User: The target is a carrier domain-containing protein from Marinobacterium: MNETAKNSEQILAILKRELGNIAPEADLDALEPSLDVREELDIDSFDFVRYIAAVCETLETDVPEQDYIEFSTLERAQRYLLR

The starting nanobody, numbered sequentially, is: QVQLQESGGGLVQAGGSLRLSCAASGSIASIDPMGWYRQAPGKEREFVAAIIGDRYTKYADSVKGRFTISRDNAKNTVYLQMNSLKPEDTAVYYCAVTGLFGDEPKYWGQGTQVTVSS

In silico complex, binder last:
């Protein structure tokens, strides 16, 4: 693999890892991928943006602010990053 | 490789206002949080306010409604507007750049003294 972690499993693992840094008490393996992470984990907008920034740094990609909503659930974020 | 320089501290009477500035030199990504911490004599350094980009902000409860953090669109300068100052706000104020995770900022300024007299 010559690219940053772009397959579905690697992307989900990175999303969960970075989200765990924002919500260290959460059981992320129990989090349903279709549920809003902000509501389920009580994440404010500042920390939500920190989460997205960390994912972007790890994947060496850029996400415009208009697309931050795609990170509202794990499954949307995963699909967005695979495109 | 980032240097932070604070300015705007001083002596002010209770109820007054001050505006702190922090000029950054070196490379800081706009997504990296920047903010302010303070340390009063005999106390631990505490969080005051932080900003990501130019609009995602967070405040300590003790300053909400009185202090406003802002950041220049060029991303090299952060400000702290402090209104309705109280003697309890007396401290050395430090500008900082935090990494995306961890409790300790990556870079600190040298601090600027704010003294609020009654």
């Amino acid at each position: 693999m010559n690219e940053t972690a772009k397959n579905s499993e690697q992307i989900l693992a990175i999303l969960k890892r970075e989200l765990g840094n924002i919500a260290p008490e959460a059981d992320l393996d129990a989090l349903e991928p279709s549920l809003d992470v902000r509501e389920e984990l009580d994440i404010d907008s500042f920390d939500f943006v920190r989460y997205i920034a960390a994912v972007c740094e790890t994947l060496e990609t850029d996400v415009p602010e208009q697309d931050y909503i795609e990170f509202s659930t794990l499954e949307r974020a995963q699909r967005y990053l695979l495109r | 490789q980032v240097q932070l320089q604070e300015s705007g501290g001083g002596l002010v009477q209770a109820g007054g206002s001050l505006r702190l500035s922090c000029a950054a030199s070196g490379s800081i990504a706009s997504i990296d949080p920047m903010g302010w911490y303070r340390q009063a004599p005999g106390k631990e350094r505490e969080f005051v306010a932080a900003i990501i980009g130019d609009r995602y902000t967070k405040y300590a409860d003790s300053v909400k409604g009185r202090f406003t953090i802002s950041r220049d669109n060029a991303k090299n300068t952060v400000y702290l507007q402090m209104n309705s100052l109280k003697p309890e706000d007396t401290a050395v104020y430090y500008c900082a750049v935090t990494g995306l995770f961890g409790d300790e900022p990556k870079y600190w300024g040298q601090g600027t003294q704010v003294t609020v007299s009654s």

Model: All structures and changes in binding here are predictions, not measurements.

User: What does Tyr56Thr in the binder's CDR2 do?

Model: Predicted affinity decreases, so the edit is dropped. Tyr56 rests against target Val49, Glu65 and Tyr68 and hydrogen-bonds to Glu65. Threonine is probably too short to do the same, though the candidate has no reliable pose to confirm this.

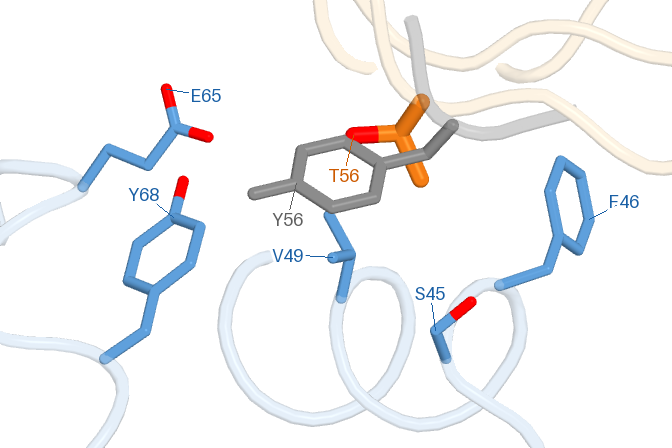
Tyr56Thr near target Val49, Glu65 and Tyr68, with the old side chain gray, the new one orange and target residues blue. The close-ups each come from a single predicted structure, whose polar contacts are dashed; only those that persist from model to model count as bonds in the text.

User: What about Ile31Ala in CDR1, with Leu100Val and Phe101Ile in CDR3?

Model: Predicted affinity is higher, and this becomes the working design. Ala31 only grazes target Ala53, Val100 loses target Glu57, and residue 101 trades target Glu18, Asn21 and Ile22 for Glu57 while keeping Ala54. Target Arg50 gains a backbone hydrogen bond from binder Gly102 and a salt bridge from Asp103. These may outweigh the lost packing, but no single edit can be credited.

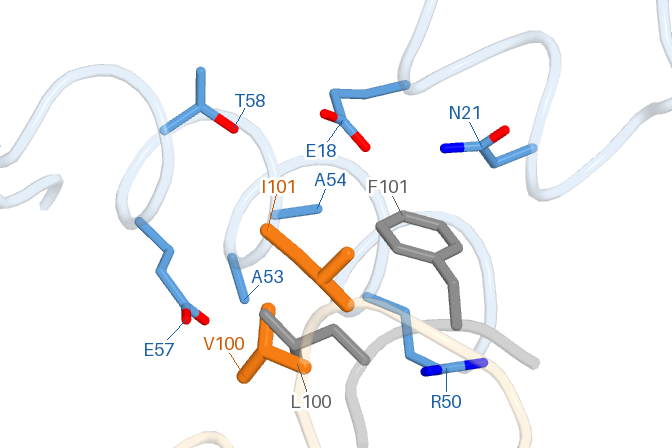
Leu100Val and Phe101Ile near target Arg50, Ala53, Ala54 and Glu57.

User: And Tyr56Met?

Model: Predicted affinity is far lower, and the working design stays. No dependable pose emerges. Methionine is long and hydrophobic but, like threonine, has no ring, suggesting that the site around target Val49, Glu65 and Tyr68 prefers tyrosine's flat surface and hydrogen-bonding tip.

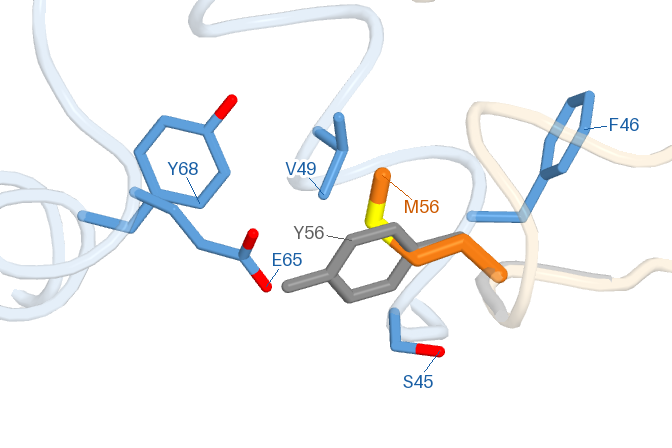
Tyr56Met, overlaid on the earlier pose, near target Val49, Glu65 and Tyr68.

User: How does Ile101Arg fare?

Model: Predicted affinity increases, and the edit is kept. Isoleucine simply lies against target Ala54 and Glu57. Arginine retains the Ala54 contact, forms salt bridges with Glu18 and Glu57, and hydrogen-bonds to Thr58 and the Ala54 backbone. Its long, positive side chain appears well matched to this acidic patch.

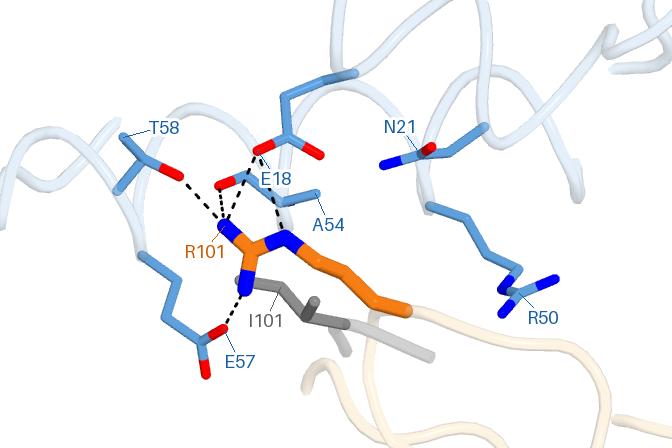
Ile101Arg near target Glu18, Ala54, Glu57 and Thr58.

User: What happens with Ile52Gln, Thr57Gly, Thr98Glu and Val100Gln?

Model: Predicted affinity decreases sharply, so none is kept. In the working design, Ile52 nestles against target Phe46, Val49 and Arg50, and Val100 against Ala53 and Ala54, while both threonines only brush the target. Polar glutamines may suit those largely nonpolar contacts poorly, but the candidate cannot be placed reliably.

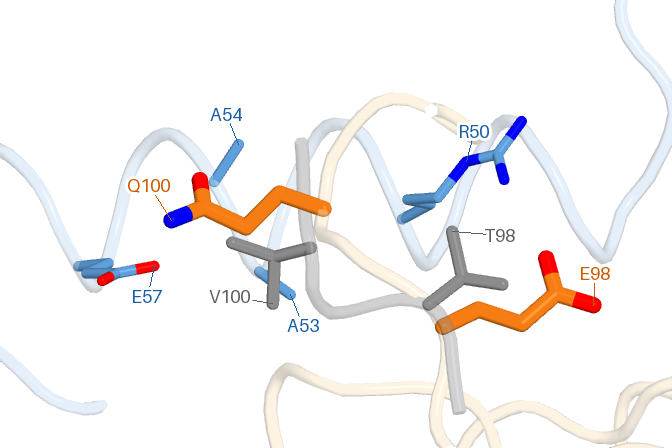
Val100Gln and Thr98Glu near target Arg50, Ala53, Ala54 and Glu57.

User: And Ile52Arg, Lys58Arg and Arg101Pro?

Model: Predicted affinity is much lower, and the candidate is set aside. Its pose is uncertain, but proline cannot replace Arg101's salt bridges, and Arg52 brings charge to a hydrophobic contact. Arg58 stays positive yet reshapes the side chain that pairs with target Asp44 and Asp47. Any of these could contribute.

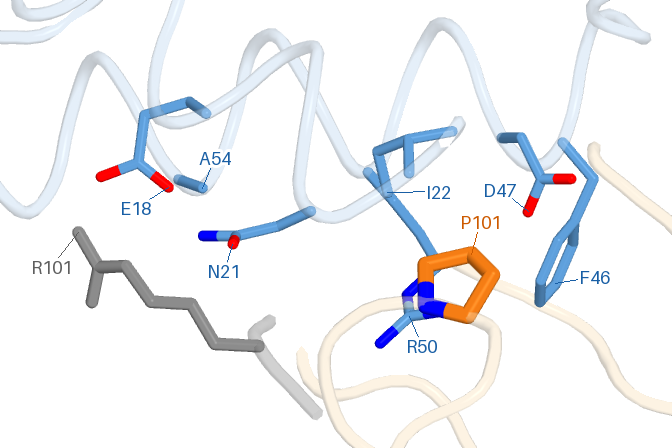
Arg101Pro, overlaid on the earlier pose, near target Glu18, Asn21 and Ala54.

User: What about Pro33Val, Asp54Gly, Val100Leu and Arg101Phe?

Model: Predicted affinity decreases greatly, leaving the working design unchanged. There, binder Pro33 sits against target Phe46 and Arg50, while binder Asp54 has no steady partner. Losing the proline's fit or Arg101's charge may matter, but four edits and no trustworthy pose leave the cause open.

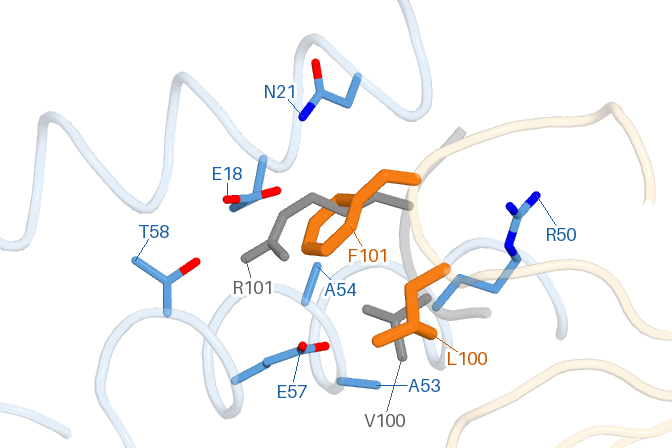
Arg101Phe and Val100Leu near target Glu18, Ala53, Ala54 and Glu57.

User: How about Ile52Pro, Val100Leu and Arg101Ile?

Model: Predicted affinity is far lower, so these are dropped. No clear pose is found. Isoleucine gives up the charge that pairs with target Glu18 and Glu57, and proline may distort the binder's backbone beside target Phe46.

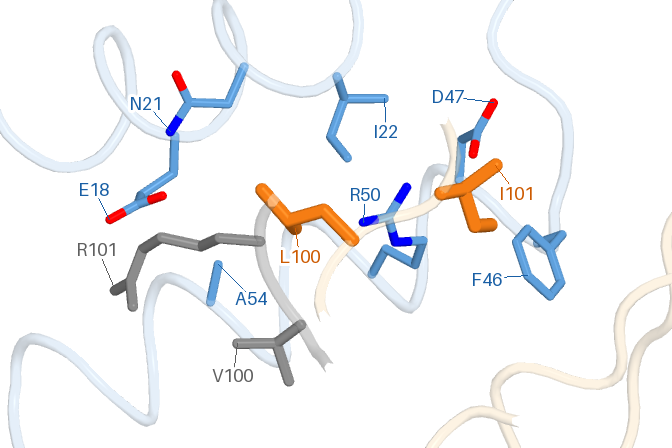
Arg101Ile and Val100Leu, overlaid on the earlier pose, near target Glu18, Arg50 and Ala54.

User: What does Lys58Asn do alone?

Model: Predicted affinity decreases steeply, and lysine stays. Binder Lys58 lies against target Phe46 and forms salt bridges with Asp44 and Asp47. The candidate's pose is unresolved, but asparagine is shorter and neutral, so reach and charge probably both count here.

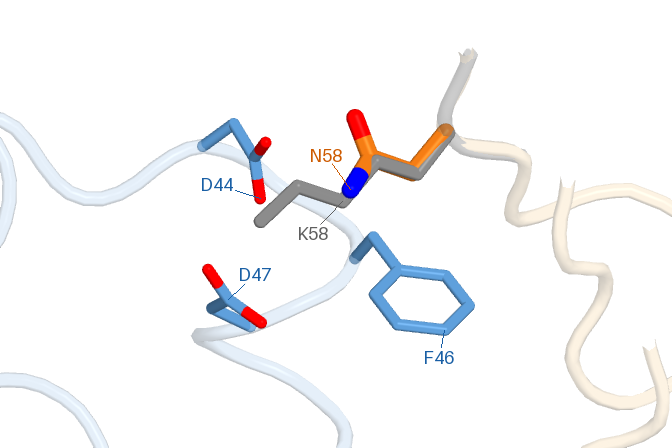
Lys58Asn, overlaid on the earlier pose, near target Asp44, Phe46 and Asp47.

User: And Ala31Arg, Ile52Val, Thr57Ala and Gly102Glu?

Model: The candidate has much lower predicted affinity and is discarded. Without a reliable pose, the reasons are tentative. Arginine may crowd target Ala53, valine offers less packing surface than Ile52, and replacing Gly102 could disturb its backbone hydrogen bond to target Arg50.

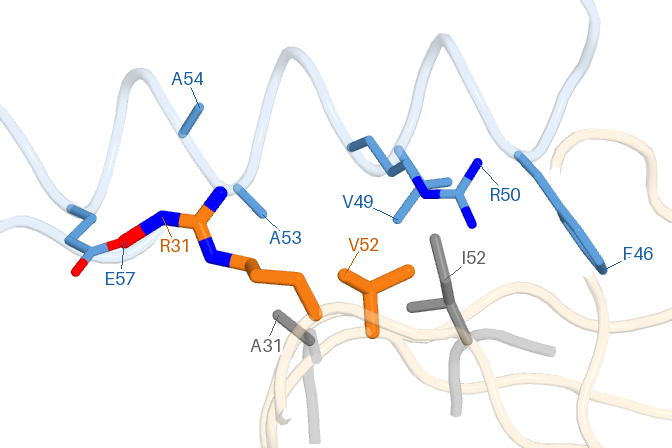
Ile52Val and Ala31Arg near target Phe46, Val49, Arg50 and Ala53.

User: What about Val100Leu by itself?

Model: Predicted affinity increases, and leucine returns to the working design. Valine covers target Ala53 and Ala54, whereas leucine also reaches Arg50 and Glu57. The broader packing seems to outweigh the loss of binder Gly102's hydrogen bond and Asp103's salt bridge to target Arg50. The earlier candidates carrying this edit probably suffered from their other edits.

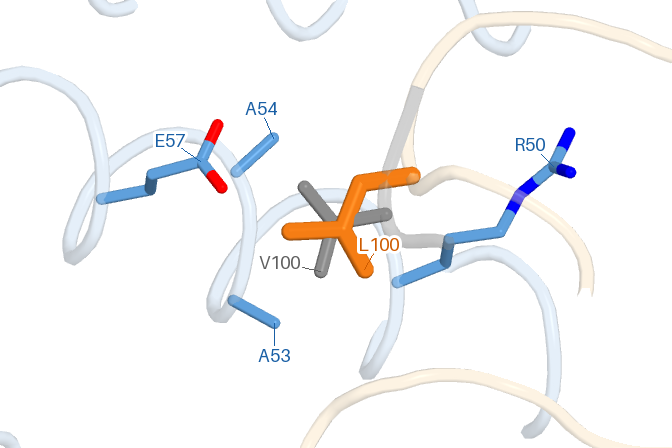
Val100Leu near target Arg50, Ala53, Ala54 and Glu57.

User: How do Ala29Ser, Ala31Leu, Gly102Ser and Glu104Thr fare?

Model: Predicted affinity is higher, and all four carry forward. Leu31 settles against target Ala53, which alanine only skims. Binder Asp103 regains its salt bridge to target Arg50, while Arg101 loses packing against target Glu18 but keeps their salt bridge. Binder positions 29 and 104 still lack steady contacts, and 102 still just grazes Arg50. The fuller packing and restored bridge are plausible causes, though no edit is isolated.

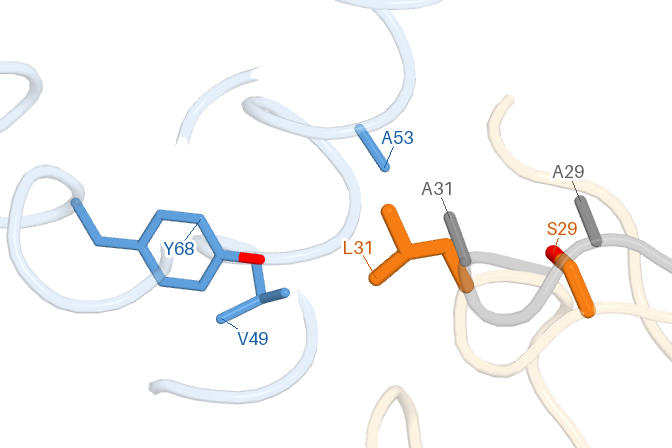
Ala31Leu and Ala29Ser near target Val49, Ala53 and Tyr68.

User: What happens with Leu31Asp, Asp54Gly, Arg101Phe and Asp103Asn?

Model: Predicted affinity decreases sharply, so the working design stands. Asp31 loses hold of target Ala53. Phe101 touches target Ala53, Ala54 and Glu57 without arginine's salt bridges or hydrogen bonds, and Asn103 offers target Arg50 a hydrogen bond in place of a salt bridge. Binder Pro33 and Leu100 also lose some packing. A new backbone hydrogen bond from binder Thr57 to target Ser45 apparently cannot compensate.

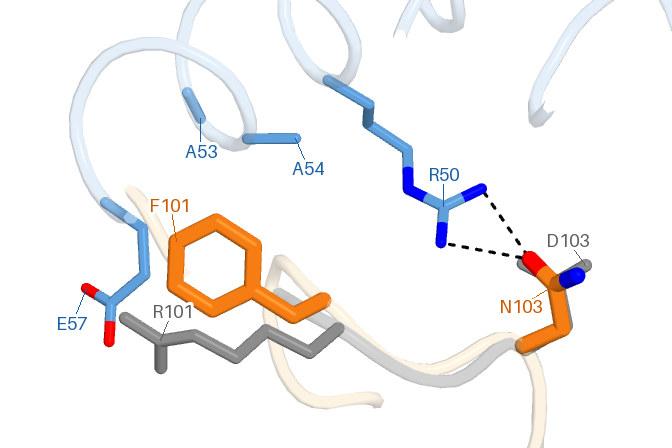
Arg101Phe and Asp103Asn near target Arg50, Ala54 and Glu57, with the old binder overlaid on the new pose.

User: And Ile52Ala?

Model: Predicted affinity is far lower, and isoleucine stays. Alanine still meets target Phe46 and Val49 but misses Arg50. Binder Lys58 loses both salt bridges and Leu100 its contact with target Arg50, although binder Gly99 gains a backbone hydrogen bond there. Isoleucine's bulk may therefore help seat the surrounding interface.

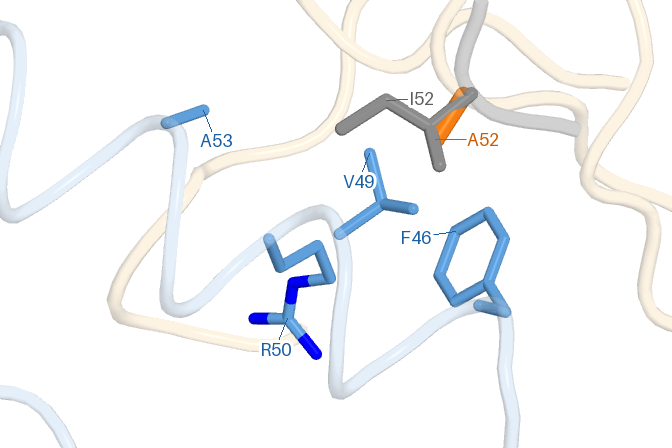
Ile52Ala near target Phe46, Val49 and Arg50.

User: What about Leu31Thr, Ile52Val and Asp103Phe?

Model: Predicted affinity decreases, and the edits are dropped. Thr31 keeps contact with target Ala53, but target Arg50 loses packing from binder residues 52 and 100, and Phe103 makes only glancing contacts instead of a salt bridge. Binder Pro33 also leaves target Phe46. A looser fit around Arg50 may explain the result, despite a new backbone hydrogen bond from binder Gly99.

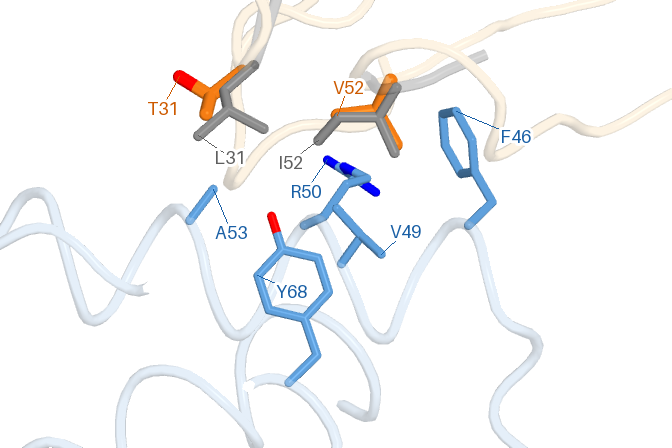
Ile52Val and Leu31Thr near target Phe46, Val49, Arg50 and Ala53.

User: How about Leu31Phe, Arg55Glu, Tyr56His and Arg101Met?

Model: Predicted affinity is much lower, so none is adopted. Phe31 still meets target Ala53, but Glu55 turns a salt bridge with target Glu65 into a meeting of like charges. His56 keeps the Glu65 hydrogen bond but packs against target Val49 alone, and Met101 retains only target Ala54. Poorer charge matching at both acidic sites probably contributes.

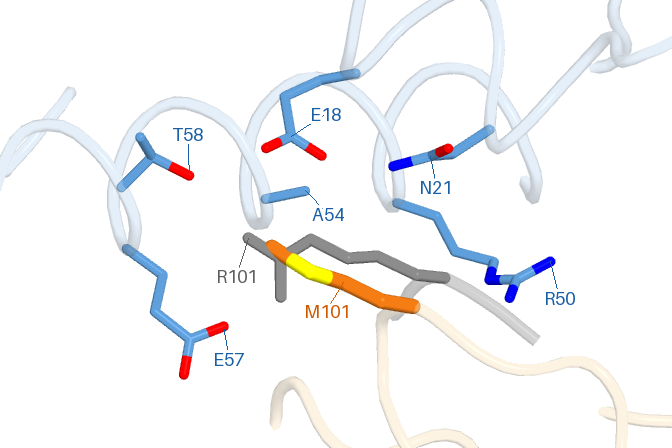
Arg101Met near target Glu18, Ala54, Glu57 and Thr58.

User: And Pro33Arg, Ala50Gly and Asp103Tyr?

Model: Predicted affinity decreases greatly, and the candidate is set aside. Arg33 loses proline's contacts with target Phe46 and Arg50, and Gly50 only skims Phe46, where alanine packs. Tyr103 swaps a salt bridge for packing against both residues and a hydrogen bond to target Asp47. Binder Thr98 and Gly99 gain contacts while Leu31 and Leu100 lose some. The new contacts seem a poor substitute for the old.

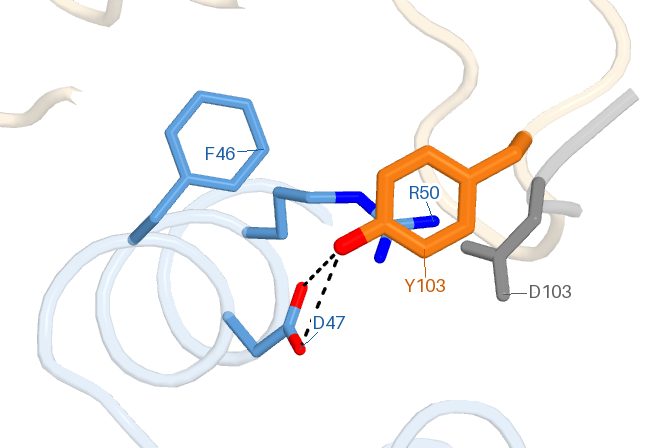
Asp103Tyr near target Phe46, Asp47 and Arg50.

User: Where does that leave the working design?

Model: The best design has far higher predicted affinity than the start and a confidently modelled interface. It carries Ala29Ser, Ile31Leu, Phe101Arg, Gly102Ser and Glu104Thr: QVQLQESGGGLVQAGGSLRLSCAASGSISSLDPMGWYRQAPGKEREFVAAIIGDRYTKYADSVKGRFTISRDNAKNTVYLQMNSLKPEDTAVYYCAVTGLRSDTPKYWGQGTQVTVSS

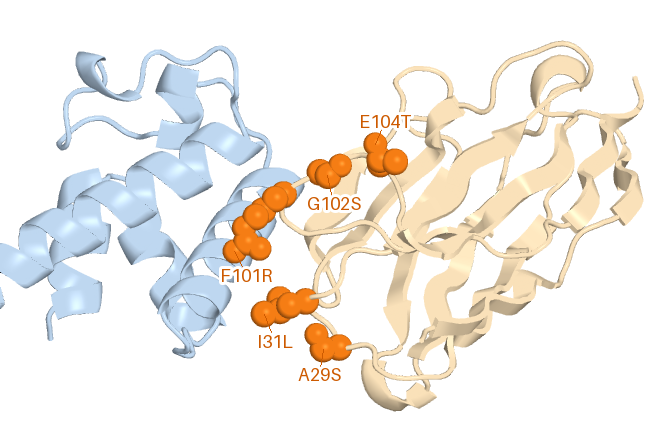
The final complex, with the target pale blue, the binder pale orange and side chains that differ from the start as orange spheres.

User: What does this target want from a binder?

Model: The predictions favor a hydrophobic center flanked by matching charges. Binder Pro33, Ala50 and Ile52 cover target Phe46, Leu31 and Leu100 cover the helix around target Ala53, and Tyr56 supplies a ring and a hydrogen bond at target Glu65. Long, positive side chains meet the acidic patches: binder Lys58 at target Asp44 and Asp47, Arg101 at Glu18 and Glu57, and Arg55 at Glu65. Binder Asp103 pairs with target Arg50.

Single edits support the binder's Ile52, Tyr56, Lys58, Leu100 and Arg101, while the rest depend on contacts and combined edits. The predictions argue against shrinking Ile52, removing Tyr56's ring or neutralizing positions 58 and 101 and, less certainly, against polar residues in the hydrophobic center or an acid at position 55.